Designing a minibinder against Shufflon protein B

The starting design is a 91-residue minibinder that lays its third strand alongside a strand of its target, Shufflon protein B from Salmonella enterica. All structures and binding effects here come from computation, not measurement.

Target sequence: MCQSGIWQNVGAGNIQVVSVTAEAWRFPSTTAWCPAGKKVTGGGANCFTPGGSIWLVHSTPAGDNGWVATCDTTQNQYATIIVHALCL

Starting binder sequence: GKKLKLKPKVELLNGKAPKEFIEKLGKEGGEEILKKAGDNHLKMVRAARKILSDKFDIKFISLTETDDYYDIKMKDKNGNEFIMKYIKEEN

Computed backbone of the complex, before any changes:
Amino acid sequence: MCQSGIWQNVGAGNIQVVSVTAEAWRFPSTTAWCPAGKKVTGGGANCFTPGGSIWLVHSTPAGDNGWVATCDTTQNQYATIIVHALCL
Amino acid sequence: GKKLKLKPKVELLNGKAPKEFIEKLGKEGGEEILKKAGDNHLKMVRAARKILSDKFDIKFISLTETDDYYDIKMKDKNGNEFIMKYIKEEN
């Protein structure tokens, strides 16, 4: 016990996750926006294809309150992206 | 998981559609999606994609999930856009 037996919260207990799934031709892309009053602290995405390969081509904060990402199916087809924003 | 409750009103975001169609979309479409998927993100995407297309000729556009709700955005062949909301309730 390094500080008189008192634990300090370090902030992660109130993270909310916003998840957005969208579909588009060849380059599915969407943004997950945090609820009002929350800031983005992390994020990620997953890409799904009905056939062949698919690549995550960018994944980054959208301003200070969202996460944006894009997949590339590398061929002419519809595909799906899920974007997650971790909001605090 | 949490219990889902379908919000009673599907909203028209852009365009025009008959009130009767919007009401039927919510009651029949929304209830069927809820029954098939429950509180599961990918199951709801799959159910929405199939049910909206097969029964209403409407294309699934996106699903948003938060701790409190799901929103389903959709578009018909004429470009009219709709949103349907499910509220997550505490058990």

On that third strand, binder Leu63 and Glu65 form backbone hydrogen bonds with target Thr21 and Ser19. Binder Ser62, Thr64, Thr66 and loop residue Asp67 rest against target Ala22, Val20, Val18 and Gln16, respectively. From the binder's second helix, His41 touches target Ser19 and hydrogen-bonds to Thr21, Val45 also meets Thr21, and Arg49 forms a salt bridge with target Glu23.

Every substitution is in the binder, and each trial starts from the baseline, the best design so far.

Q: Do Ile61→Leu, Glu65→Asp and Asp67→Leu compromise recognition of the target?

A: Yes, predicted recognition suffers. Leu61 makes only glancing contact, as isoleucine did, while Asp65 keeps the backbone bond to target Ser19 and adds packing there. Leu67 leaves target Gln16 and merely brushes Val17, which may contribute to the decline. The starting design remains the baseline.

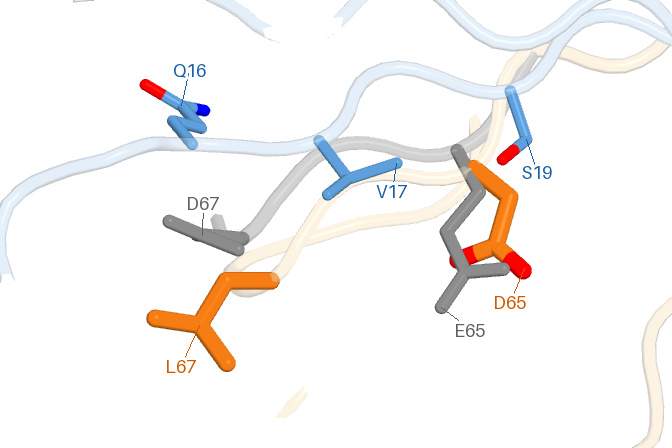
Glu65→Asp and Asp67→Leu, with old side chains in gray, new ones in orange, and target Gln16, Val17 and Ser19 in blue. These views use one predicted model apiece and draw its polar contacts as dashes; the description keeps to bonds found in a majority of the models.

Q: Would the binder bind better or worse after Lys59→Arg, Ile61→Val and Ser62→Glu, all on the third strand?

A: Better, by prediction, and this becomes the baseline. Val61 gains a backbone hydrogen bond with target Glu23, extending the strand pairing. The longer Glu62 keeps contact with target Ala22, adds Val20 and hydrogen-bonds to Thr30. Arg59 has no stable contact, where lysine grazed target Tyr78. The new bonds plausibly help, though no substitution is tested alone.

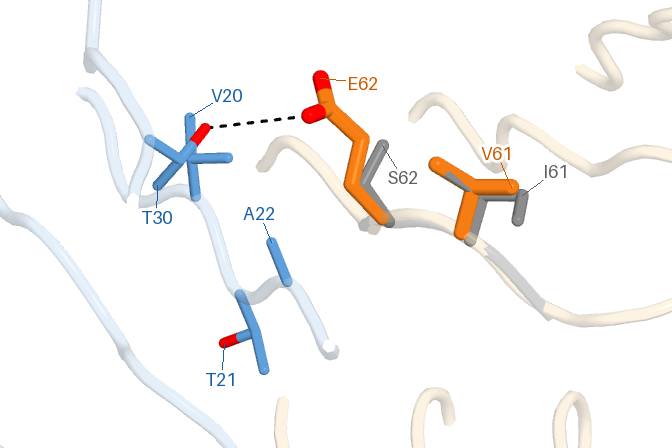
Ser62→Glu and Ile61→Val beside target Val20, Thr21, Ala22 and Thr30.

Q: Does the variant with His41→Glu, Phe60→Met and Leu63→Gln bind more tightly or more loosely than the baseline?

A: Far more loosely, the prediction says, so it is dropped. In the baseline, His41 meets target Ser19, Thr21 and Ile82, strand residue Phe60 rests on target Glu23, and Leu63 pairs with Thr21. The variant cannot be placed reliably on the target, so the damaging change is unknown.

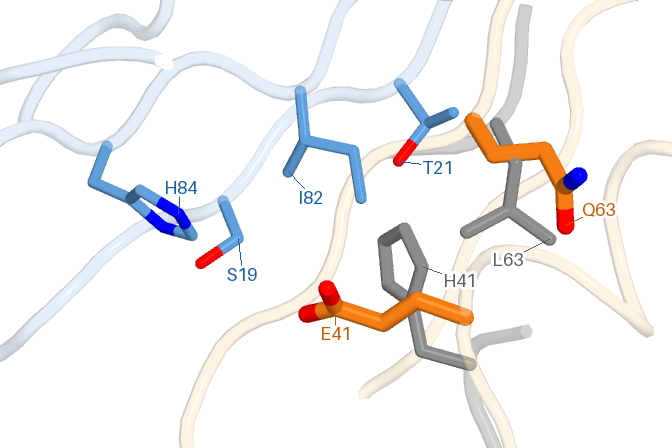
His41→Glu and Leu63→Gln with target Ser19, Thr21, Ile82 and His84.

Q: Is recognition compromised by Val61→Leu, Glu62→Ile and Asp67→Ser?

A: Yes, severely in the model, and the baseline stands. Leu61 loses the backbone bond to target Glu23. Ile62, whose side chain cannot hydrogen-bond, gives up target Thr30 and only skims the neighboring strand. A new hydrogen bond from Ser67 to target Gln16 apparently cannot compensate.

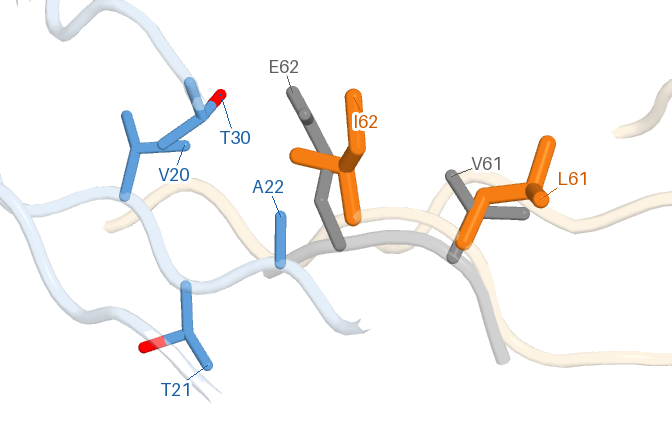
Glu62→Ile and Val61→Leu near target Val20, Thr21, Ala22 and Thr30.

Q: Would binding be better or worse after Asp39→Asn, His41→Ser and Glu62→Ser?

A: Worse, as computed, so none is kept. Loop position 39 has no lasting target contact either way. Ser41 loses histidine's hold on target Ser19, Thr21 and Ile82, and Ser62 loses the bond to target Thr30 along with firm packing. Serine is probably too short at these positions.

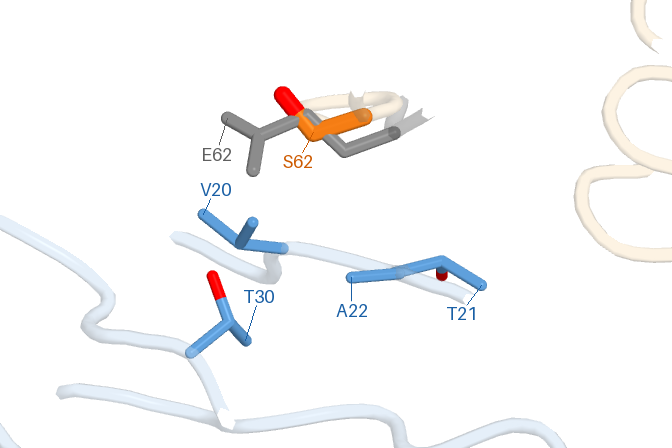
Glu62→Ser with target Val20, Thr21, Ala22 and Thr30.

Q: Could you tell me whether Leu42→Ala, in the second helix, makes binding tighter or looser?

A: Tighter, by prediction, and Ala42 joins the baseline. Neither residue steadily touches the target, so the benefit seems indirect. Elsewhere, binder Arg59 settles against target Tyr78 and binder Asp67 against Gln16, while Arg49 loses packing with target Glu23 but keeps its salt bridge. A smaller side chain may let the binder seat differently.

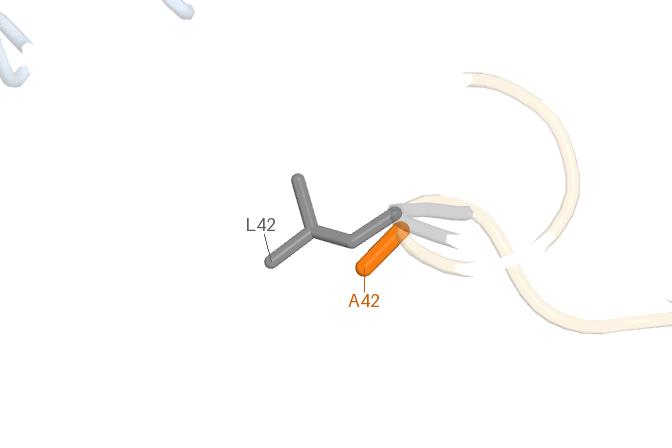
Leu42→Ala, with no target residue near enough to be drawn.

Q: Do Val45→Ala, Glu62→Arg and Glu65→Ala compromise recognition?

A: Yes, predicted recognition falls sharply, and all are discarded. Ala45 still touches target Thr21 and Ala65 retains its backbone bond, but Arg62 reverses the charge and keeps only target Val20, losing Ala22 and Thr30. Binder His41 also lets go of target Ser19 and Thr21. New packing, of binder Ala42 on target Phe48 and binder Arg49 on Glu23 and Tyr78, suggests a shifted helix.

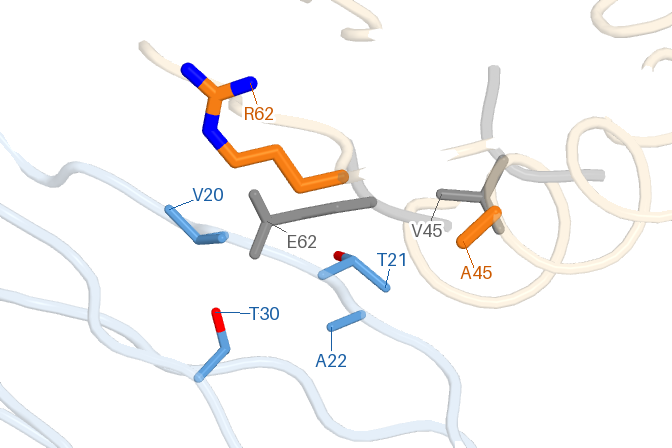
Glu62→Arg and Val45→Ala beside target Val20, Thr21, Ala22 and Thr30.

Q: Would the binder fare better or worse with Phe60→Leu, Leu63→Ala and Asp67→His?

A: Much worse, computationally, leaving the baseline unchanged. The old residues meet target Glu23, Thr21 and Gln16, respectively, whereas the variant has no dependable bound arrangement. Shrinking two hydrophobic side chains might undermine the pairing strand, though the loop change could also matter.

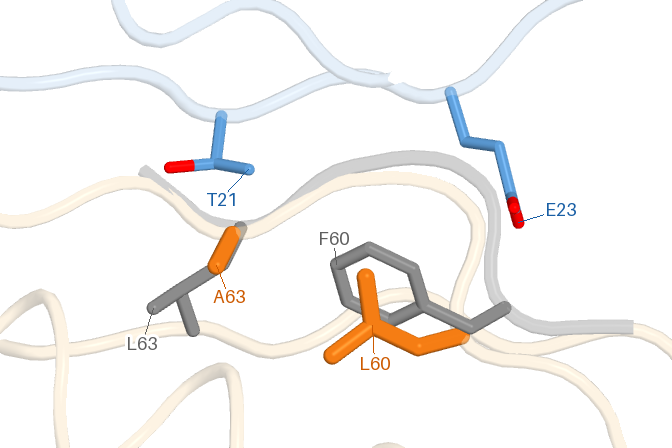
Leu63→Ala and Phe60→Leu with target Thr21 and Glu23.

Q: Does the Arg59→Tyr variant hold the target more tightly or more loosely?

A: More loosely in the model, so Arg59 stays. Arginine lies against target Tyr78, while tyrosine finds no steady partner. A flexible, positive side chain probably suits this patch, where the target offers an aromatic ring and the acidic Glu23.

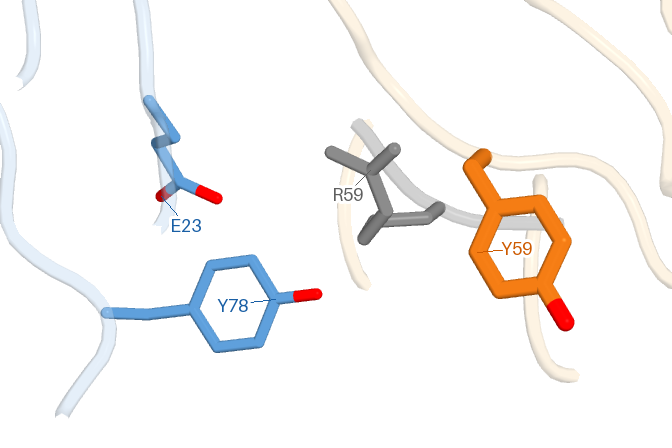
Arg59→Tyr near target Glu23 and Tyr78.

Q: Does recognition suffer with Val45→Ile, Glu65→Arg and Asp67→Met?

A: Yes, the predicted loss is large, and the baseline holds. The original residues engage target Thr21, Ser19 and Gln16, respectively. The variant adds bulk to the helix and removes two negative charges, but its placement is too uncertain for contacts to explain the result.

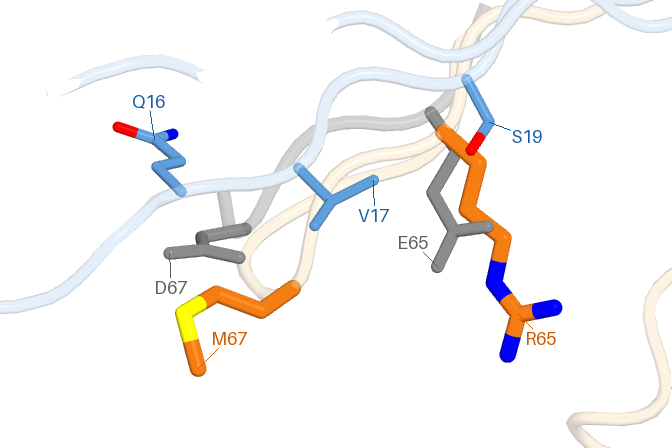
Glu65→Arg and Asp67→Met with target Gln16, Val17 and Ser19.

Q: Is binding better or worse after Arg59→Trp, Phe60→Leu and Glu62→Asp?

A: Far worse, as modelled, so these are set aside. Trp59 and Leu60 lose their respective contacts with target Tyr78 and Glu23, and binder Val61 loses its backbone bond. Asp62 still touches target Val20 but no longer Ala22 or Thr30, suggesting that glutamate's reach matters beyond its charge.

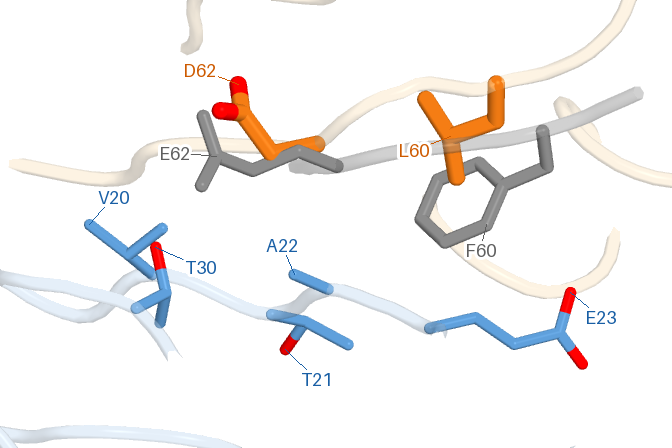
Glu62→Asp and Phe60→Leu beside target Val20, Thr21, Ala22, Glu23 and Thr30.

Q: Would you say that His41→Gln, Arg49→His and Thr66→Leu tighten or loosen binding?

A: They are predicted to loosen it greatly and are not kept. The baseline uses these positions for a hydrogen bond to target Thr21, a salt bridge to Glu23 and packing against Val18. No trustworthy complex emerges, although histidine, shorter and mostly neutral, would probably replace a salt-bridging arginine poorly.

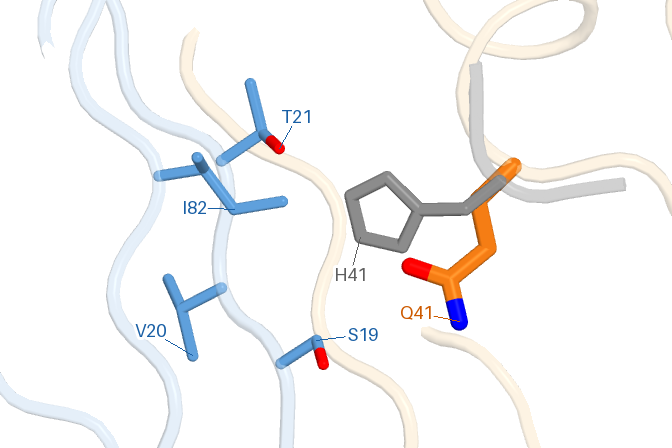
His41→Gln, with the variant overlaid on the earlier design's pose, near target Ser19, Val20, Thr21 and Ile82.

Q: Do Arg49→Asn, Glu65→Arg and Asp67→Leu compromise recognition?

A: Yes, heavily by prediction, and the baseline remains. Asn49 lacks the charge that paired with target Glu23, while the other substitutions alter the binder's partners for target Ser19 and Gln16. With no convincing placement of the variant, their effects cannot be separated.

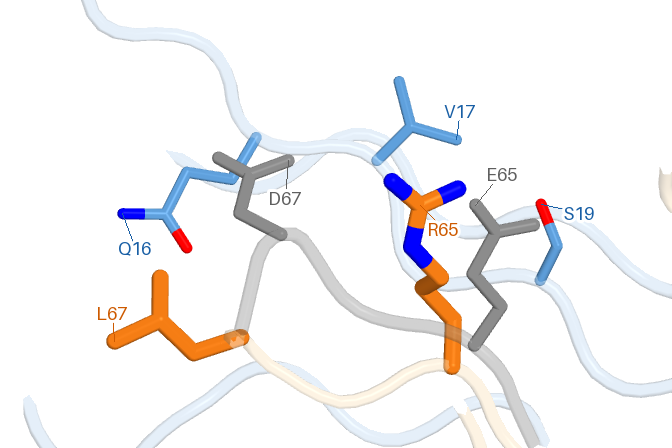
Glu65→Arg and Asp67→Leu, superimposed on the earlier design's pose, with target Gln16, Val17 and Ser19.

Q: Would the binder bind better or worse after Asp54→Glu, Leu63→Ile and Ile83→Leu?

A: Better, the computation indicates, and all three enter the baseline. Binder positions 54, in the second helix, and 83, in the fifth strand, make no steady target contact before or after. Ile63 preserves the backbone bond to target Thr21, and binder Phe60 now touches that threonine too. Isoleucine's branching near the backbone favors strands and might steady the pairing, but its contribution is not isolated.

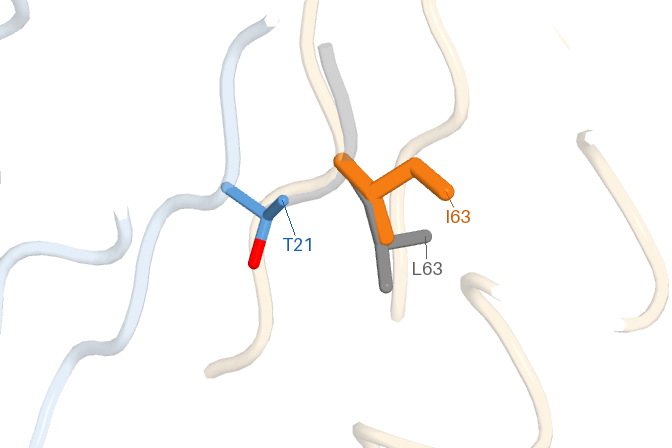
Leu63→Ile beside target Thr21.

Q: Does the variant with Arg59→Glu, Phe60→Tyr and Thr64→Asn bind more tightly or more loosely?

A: Much more loosely, by prediction, so it is dropped. In the baseline, Arg59 touches target Tyr78 and now forms a salt bridge with Glu23, Phe60 covers target Thr21 and Glu23, and Thr64 meets target Val20. The variant's position is unresolved, but repulsion between binder Glu59 and target Glu23 is a plausible contributor.

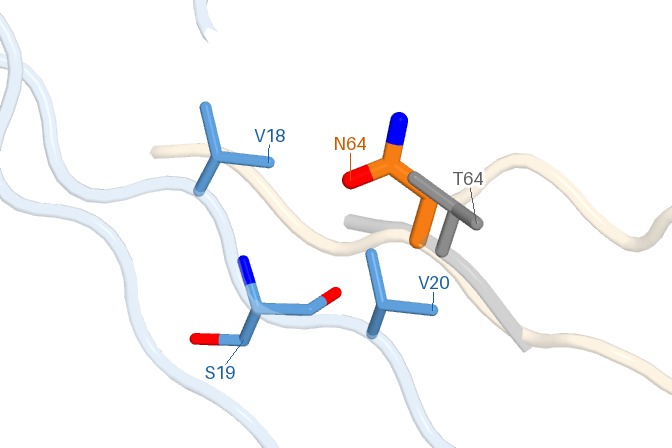
Thr64→Asn with target Val18, Ser19 and Val20.

Q: Is recognition compromised by Glu62→Leu, Glu65→Ile and Asp67→His?

A: Yes, modelled recognition drops steeply, and the baseline is retained. The three acidic residues contacted target Val20, Thr30, Ser19 and Gln16. No reliable bound structure shows what replaces those contacts, though leucine's side chain cannot supply the hydrogen bond to Thr30.

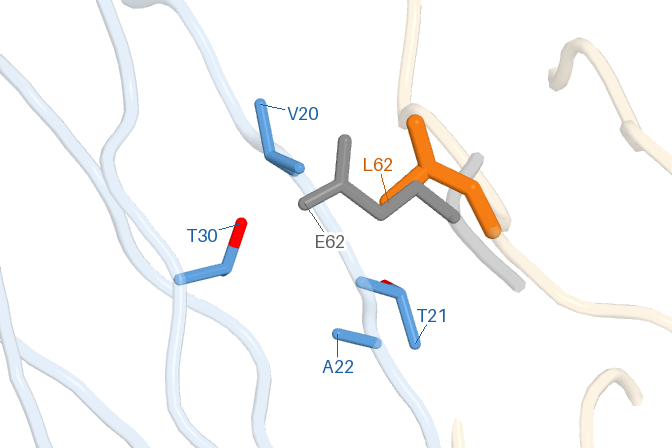
Glu62→Leu near target Val20, Thr21, Ala22 and Thr30.

The best design overall carries Leu42→Ala, Asp54→Glu, Lys59→Arg, Ile61→Val, Ser62→Glu, Leu63→Ile and Ile83→Leu. It is predicted to bind far better than the start, with a confidently modelled interface.

Final binder sequence: GKKLKLKPKVELLNGKAPKEFIEKLGKEGGEEILKKAGDNHAKMVRAARKILSEKFDIRFVEITETDDYYDIKMKDKNGNEFLMKYIKEEN

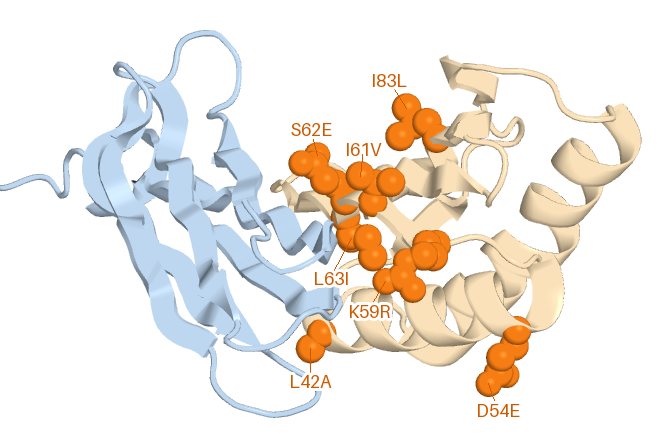
The whole final complex, with the target pale blue, the binder pale orange and side chains that differ from the start as orange spheres.

The predictions favor a binder strand that pairs with target Thr21 and Ser19 through the backbone of positions 63 and 65, with a sizeable hydrophobic residue at 63. Along it, Thr64, Thr66 and Asp67 cover target Val20, Val18 and Gln16. Glutamate is preferred at binder position 62, as the only residue tried there that is seen to bond with target Thr30. Binder Arg49 and Arg59 supply positive charge around target Glu23, with Arg59 also against Tyr78. Binder His41, Val45 and Phe60 gather around target Thr21, and small alanine does better than leucine at binder position 42.

The predictions disfavor aromatic or acidic residues at binder position 59, leucine at 61, and variants that replace His41, Arg49, Phe60, Glu62, Glu65 or Asp67. Only Leu42→Ala and Arg59→Tyr are tested alone, so the other preferences are inferences from grouped substitutions.